Designing a nanobody against a Verrucomicrobiae pilus assembly protein

This site asks a binder to handle two kinds of chemistry at once. Exposed aromatic rings need covering, while nearby acidic side chains and backbone groups need polar partners if they are to give up water. The target is a pilus assembly protein from Verrucomicrobiae, and the binder is a 116-residue nanobody. Every structure and binding outcome here is a computational prediction, and none has been measured.

Target sequence: MKHAVLLDTGPLVALLDRRDQWHAWAKDAAKQVRLPWLTTEAILTEACFLLASHSDALKQIEAYASRGAFQLLPLTADALRTALSIMRKYADVPMSFADASLVLNSELQPQASIFTLDSDFSIYRRQDGTPLQLLAPFAA

Starting nanobody: EVQLVESGGGLVQAGGSLRLFCAASGFTVSDYIIAWLRQAPGKRREWVALINQRGITNYADSVKDRFTISRDNAKNTVSLQMNSLKPEDTAIYFCARWLRRDFDLWGQGTQVTVSS

In silico complex, binder last:
Amino acid sequence: MKHAVLLDTGPLVALLDRRDQWHAWAKDAAKQVRLPWLTTEAILTEACFLLASHSDALKQIEAYASRGAFQLLPLTADALRTALSIMRKYADVPMSFADASLVLNSELQPQASIFTLDSDFSIYRRQDGTPLQLLAPFAA
Amino acid sequence: EVQLVESGGGLVQAGGSLRLFCAASGFTVSDYIIAWLRQAPGKRREWVALINQRGITNYADSVKDRFTISRDNAKNTVSLQMNSLKPEDTAIYFCARWLRRDFDLWGQGTQVTVSS
């Protein structure tokens, strides 16, 4: 059956940009993914920035949003503190705030896989030390 | 200094087989995700196959069951066995190292031409 996911920037960009080398993979992977996509404002900020030169991409994001395709997970004060703590832990990798926003939410949404093209998610760990569950071309 | 060098390209008849090699220097291939990508004339570059640090492999649908990626840690190489080749497999084939969000190191490419 379809998987619940925490949506990262990479697959969203790849899905909406036909020129992306991962476009075909992202389209196929998205067929396996349950809506709504869980994500955060930080991820959408990155995606909208990267797609700013694509005239139809922002329109497509708006269309997805209008259909309720995105469920935005809130950035509470506690979530902010947790995200910054995770970023300090992984300073040498490193970790962006957008990445941290997904990692912290993987604890609250343990059934969801992180839908990503960023191999650094193979390095990050849950609080209990176990690997994150990933939907990615490089993961089993 | 880090480098990837492809070899093994050439001309082959449809239905034939060819094996490509990607030799790495300056780093250990098993520490990274290594991928093969290809670019046909007038088309965009597309991924073909990858192998991760644990030896897990994945393939584009267009080559699944015909191509096999493998890694030889002793020789520090990654190879792509291509069977049942079709004219649409004609392309320049690149190996690349994946780092974080993008490919940070590319080989020069090797031409594969499949005649009908």

Numbering runs sequentially along each chain, without an antibody scheme. Each candidate carries substitutions in the binder and is compared with the working design, the best so far.

With W98N+R100I, the predicted interaction with the target suffers badly. In the binder's CDR3 loop, W98 lies against the target's W22, L117, P137 and F138, while the backbone of R100 hydrogen-bonds to target S119. The candidate cannot be placed reliably. Asparagine offers far less nonpolar surface than tryptophan, and branched isoleucine may constrain the loop, but their effects cannot be separated.

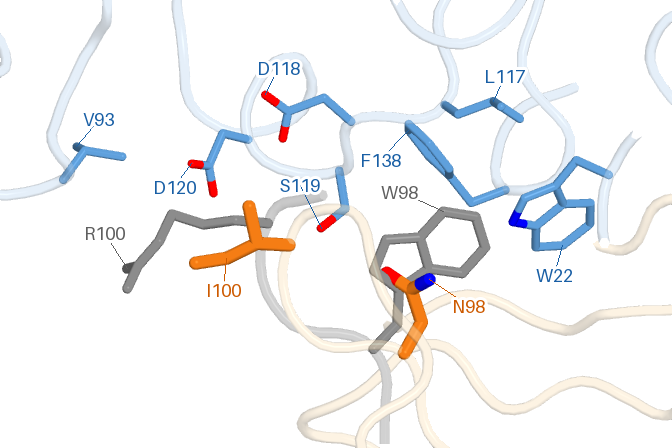
W98N+R100I near target W22, L117, S119 and F138, with old side chains gray, new ones orange and target residues blue. Here and below, any dashes link polar atoms that lie close in one sampled model; the description keeps to bonds found in a majority of the models.

From what the model says, L50H+R101G likely diminishes binding greatly. The binder's L50, in CDR2, covers target P137 and F138, and its R101, in CDR3, forms salt bridges with target E46, D99 and D118. No dependable pose emerges. Either the added polarity at 50 or the lost charge at 101 could be responsible.

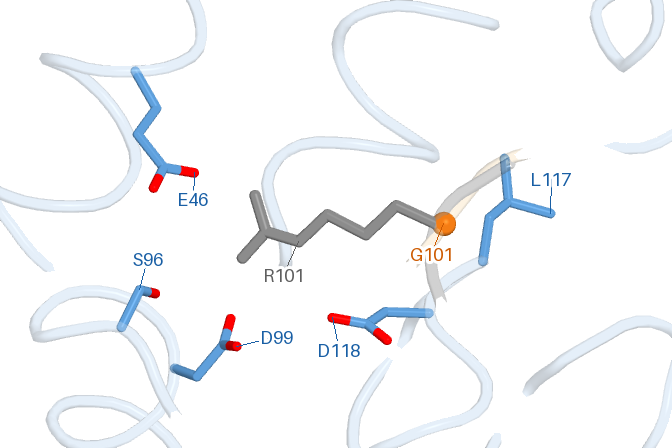
R101G laid onto the earlier design's pose, near target E46, D99 and D118.

In the event of F103Y, modelled affinity will probably decrease. The binder's F103, in CDR3, rests on target Q21 and W22. Tyrosine adds only a hydroxyl, yet the pose becomes uncertain, perhaps because that group lacks room or a partner.

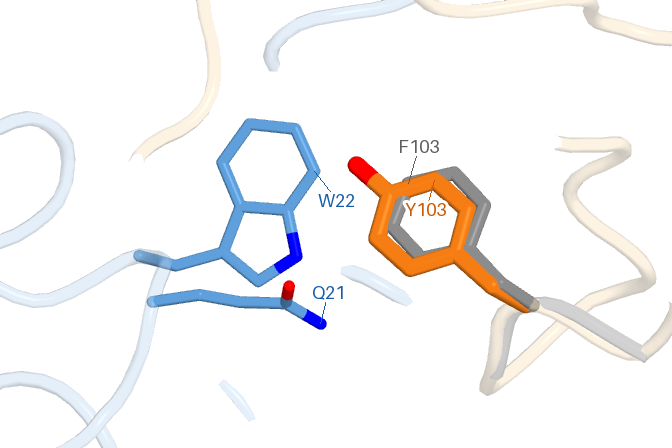
F103Y laid onto the earlier design's pose, beside target Q21 and W22.

F103V seems to diminish predicted affinity. Again no convincing pose is found. Valine is nonpolar but probably too short to cover target Q21 and W22, so this position appears sensitive to shape as well as polarity.

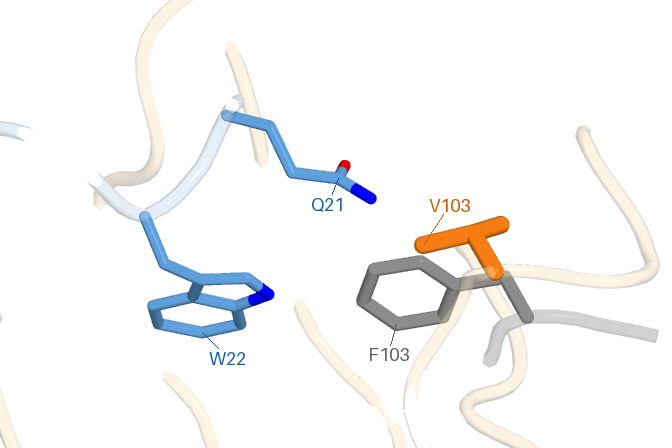
F103V beside target Q21 and W22.

The computed interaction between the target and the N52E+I56L variant suffers. In CDR2, N52 hydrogen-bonds to the backbone of target F138, and I56 touches target A140. The candidate's placement is uncertain. Glutamate cannot donate a hydrogen bond as asparagine can, and leucine branches differently from isoleucine, so either might disturb the fit.

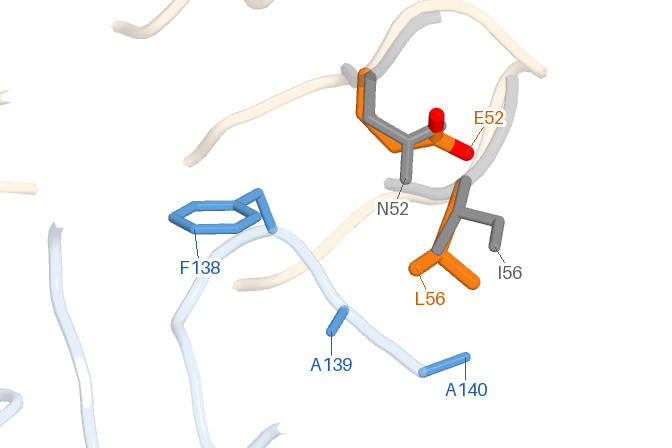
N52E+I56L beside target F138, A139 and A140.

According to the model, N58G likely weakens binding considerably. The binder's N58, also in CDR2, hydrogen-bonds to the backbone of target P137. Glycine leaves no side chain for that job, and no reliable pose remains, suggesting that the amide helps locate the binder.

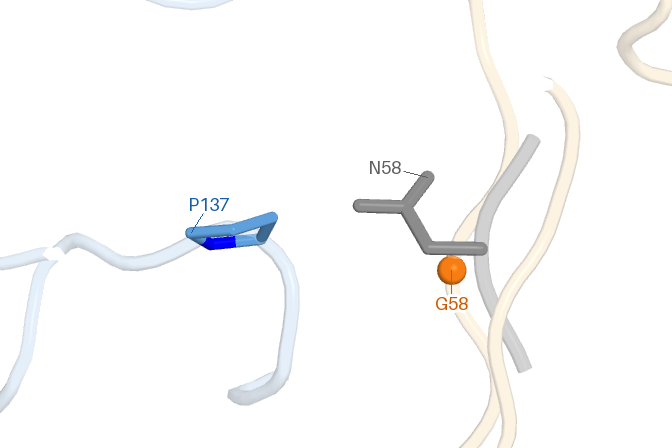
N58G beside target P137.

With R100G, predicted affinity will probably increase substantially. Glycine gives up arginine's contact with target D120 but keeps the hydrogen bonds to target S119, which need only the binder's backbone. The contacts alone do not explain the gain, though a smaller residue may let the loop settle more comfortably. This candidate becomes the working design.

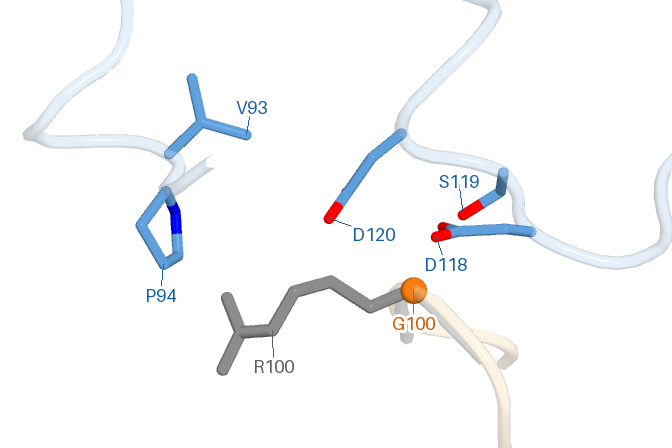
R100G near target D118, S119 and D120.

I56V+G100F appears to reduce computed affinity sharply. Valine shortens the side chain that meets target A140, and phenylalanine puts a ring where glycine bonds to target S119. The pose is no longer trustworthy. Crowding at 100 is plausible, although the change at 56 may contribute.

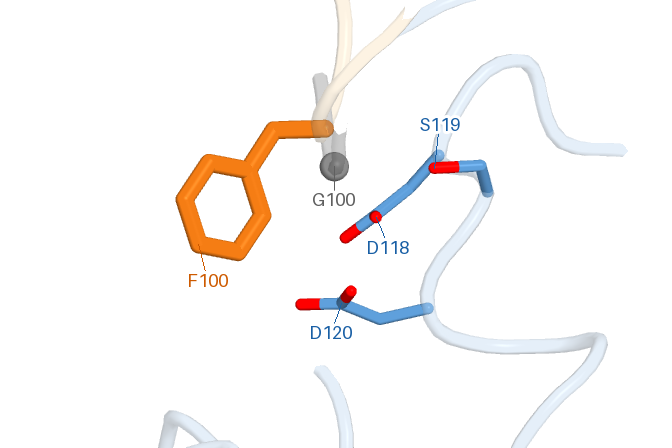
G100F near target D118, S119 and D120.

The predicted interaction between the target and the R54G+W98Y variant benefits. Position 54, in CDR2, makes no lasting contact before or after. Y98 still covers target W22, L117 and F138, losing P137 but gaining a hydrogen bond to the L117 backbone. Elsewhere, binder L37, W47 and L50 pick up contacts with target Q21, W25 and W22, respectively. A smaller ring with a polar tip may seat the interface better, but neither substitution is tested alone. Both join the working design.

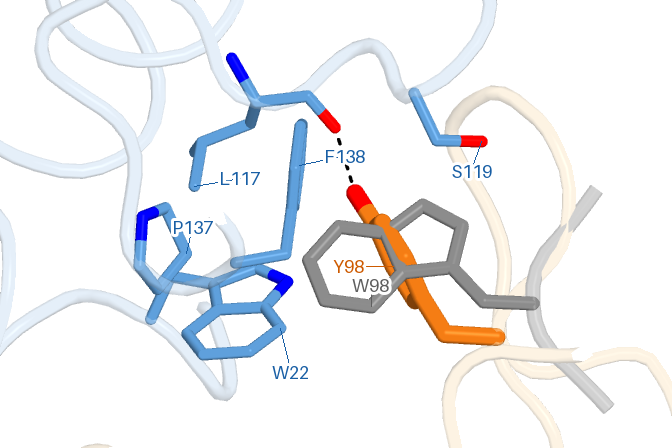
W98Y among target W22, L117, S119, P137 and F138.

From what the model says, G100S+R101H likely has little effect on binding. S100 keeps the backbone bonds to target S119 and adds a hydrogen bond to target D120. H101 still touches target D118, but the salt bridges disappear. A gain may offset a loss, or those bridges may matter less than they appear to. The working design stays as it is.

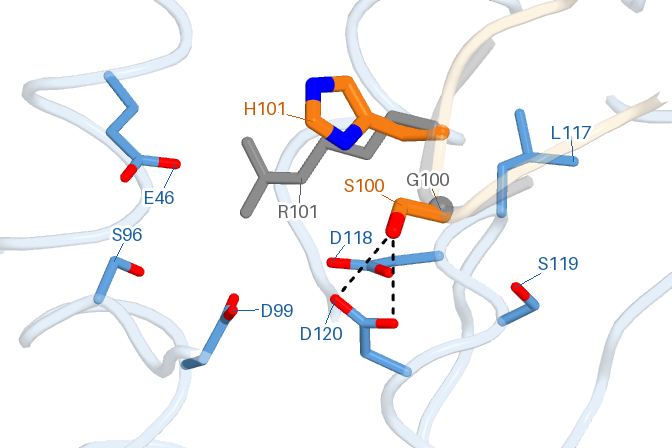
G100S+R101H near target E46, D99, D118, S119 and D120.

In the event of I33Y+N52R, modelled affinity will probably fall steeply. The binder's I33, in CDR1, lies against target F138, whose backbone bonds to binder N52. The candidate has no credible pose. Both replacements are larger and could crowd the same target residue.

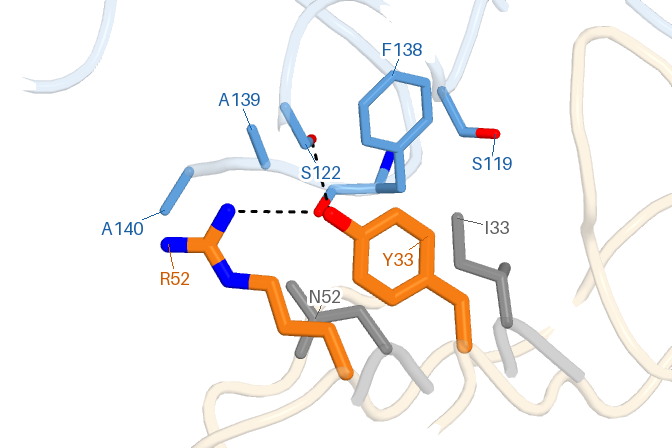
I33Y+N52R near target S119, F138, A139 and A140.

N58L seems to diminish predicted affinity greatly. Leucine touches target P137 but cannot make asparagine's hydrogen bond to its backbone. Binder L37 and W106 also lose target Q21, and binder W47 loses target W25. Taken with N58G, this suggests that filling the space is no substitute for the polar bond.

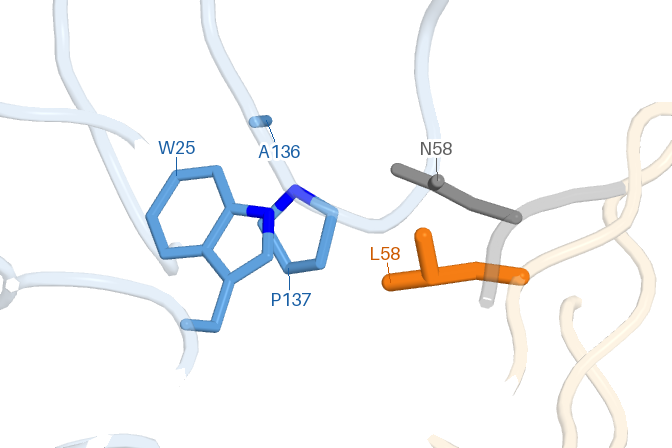
N58L near target W25, A136 and P137.

With D102R+F103E, the computed interaction suffers severely. Position 102, in CDR3, has no persistent contact with either side chain. E103 hydrogen-bonds to target Q21 but gives up the ring's packing against Q21 and W22. Binder W106 also leaves Q21, while binder Y98 gains contact with target S119. Uncovering W22 is a plausible cost, though the charge reversal at 102 could matter too.

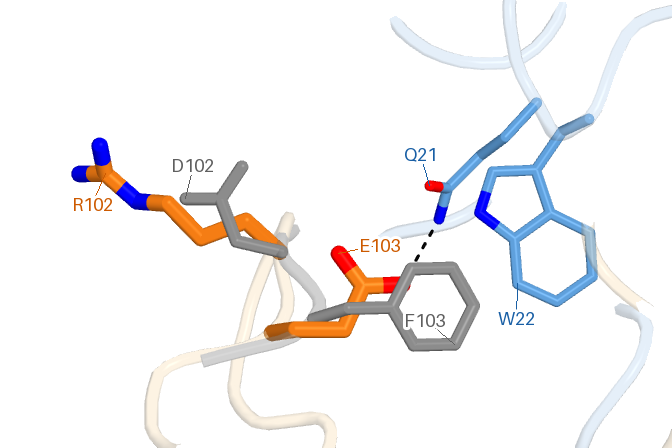
D102R+F103E near target Q21 and W22.

The model indicates that G100L+F103I likely weakens binding markedly. Leucine adds bulk beside target S119, and isoleucine replaces the flat ring on target Q21 and W22. The complex cannot be modelled with confidence. Both changes resemble earlier unfavorable ones, and their shares are unknown.

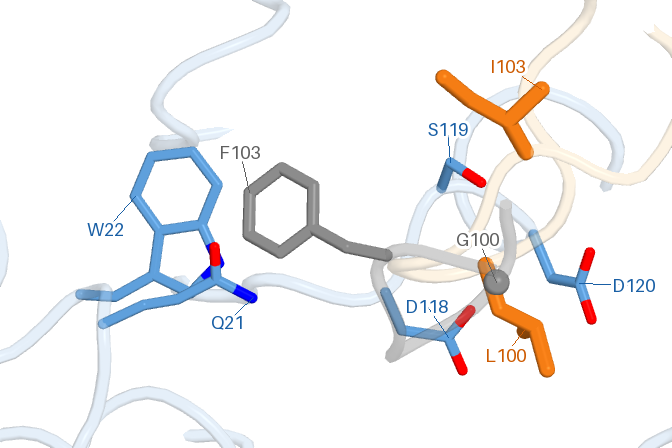
G100L+F103I near target Q21, W22, S119 and D120.

With I33Y alone, predicted affinity will probably drop sharply. The compact isoleucine against target F138 gives way to a long ring that may not fit, and no firm pose results. This substitution could therefore account for the I33Y+N52R outcome, leaving the effect of N52R unresolved.

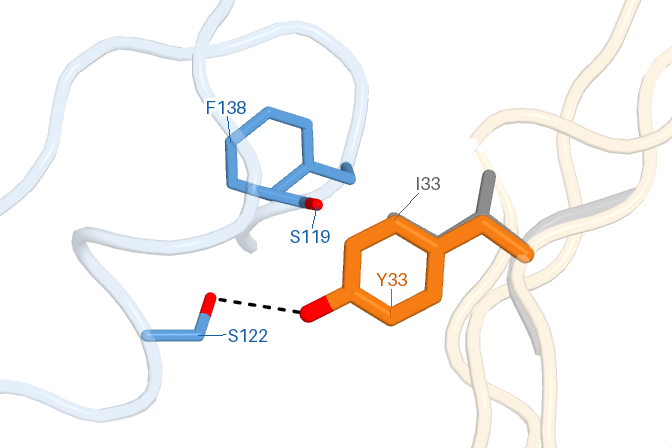
I33Y near target S119, S122 and F138.

Q53E+T57I seems to enhance modelled affinity. Neither CDR2 position touches the target consistently, before or after, so contacts do not explain the result. An indirect effect on loop shape or charge is possible. Both substitutions enter the working design.

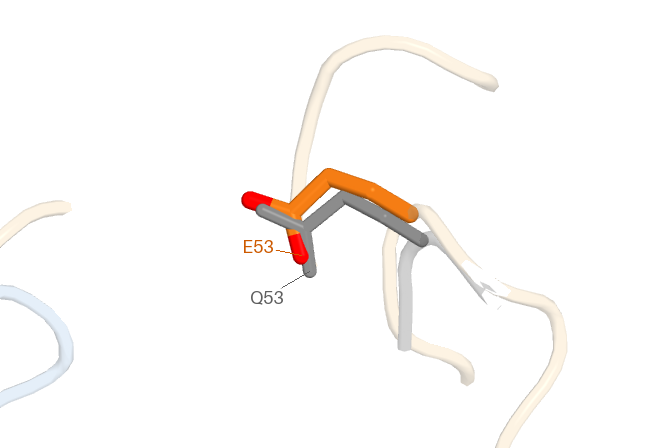
Q53E, with no target residue close enough to be drawn.

The best design overall carries Q53E+R54G+T57I+W98Y+R100G. It is predicted to bind far better than the starting nanobody, and its interface is modelled with confidence.

Final nanobody: EVQLVESGGGLVQAGGSLRLFCAASGFTVSDYIIAWLRQAPGKRREWVALINEGGIINYADSVKDRFTISRDNAKNTVSLQMNSLKPEDTAIYFCARYLGRDFDLWGQGTQVTVSS

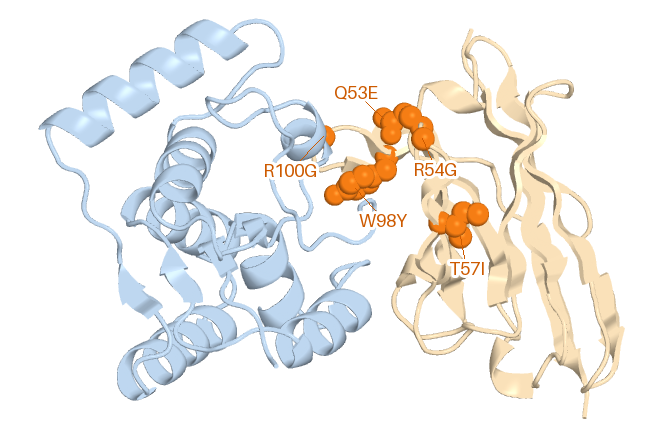
The final complex, with the target pale blue, the binder pale orange and side chains that differ from the start as orange spheres.

The predictions favor a binder that covers the target's W22, P137 and F138 with closely fitted side chains: isoleucine at 33, leucine at 50, tyrosine at 98 and phenylalanine at 103. Framework residues L37, W47 and W106 extend that cover over target Q21 and W25. Hydrogen bonds to the target's backbone come from binder N58, for which the evidence is clearest, and from N52 and Y98.

At binder position 100, the predictions favor a small residue whose backbone can meet target S119, with glycine the best supported. Arginine at 101 complements target E46, D99 and D118, although histidine is tolerated alongside S100. They disfavor tyrosine at 33, losing the amide at 58 and replacing phenylalanine at 103. Large nonpolar residues at 100 also look unfavorable, though they are tested only in combination.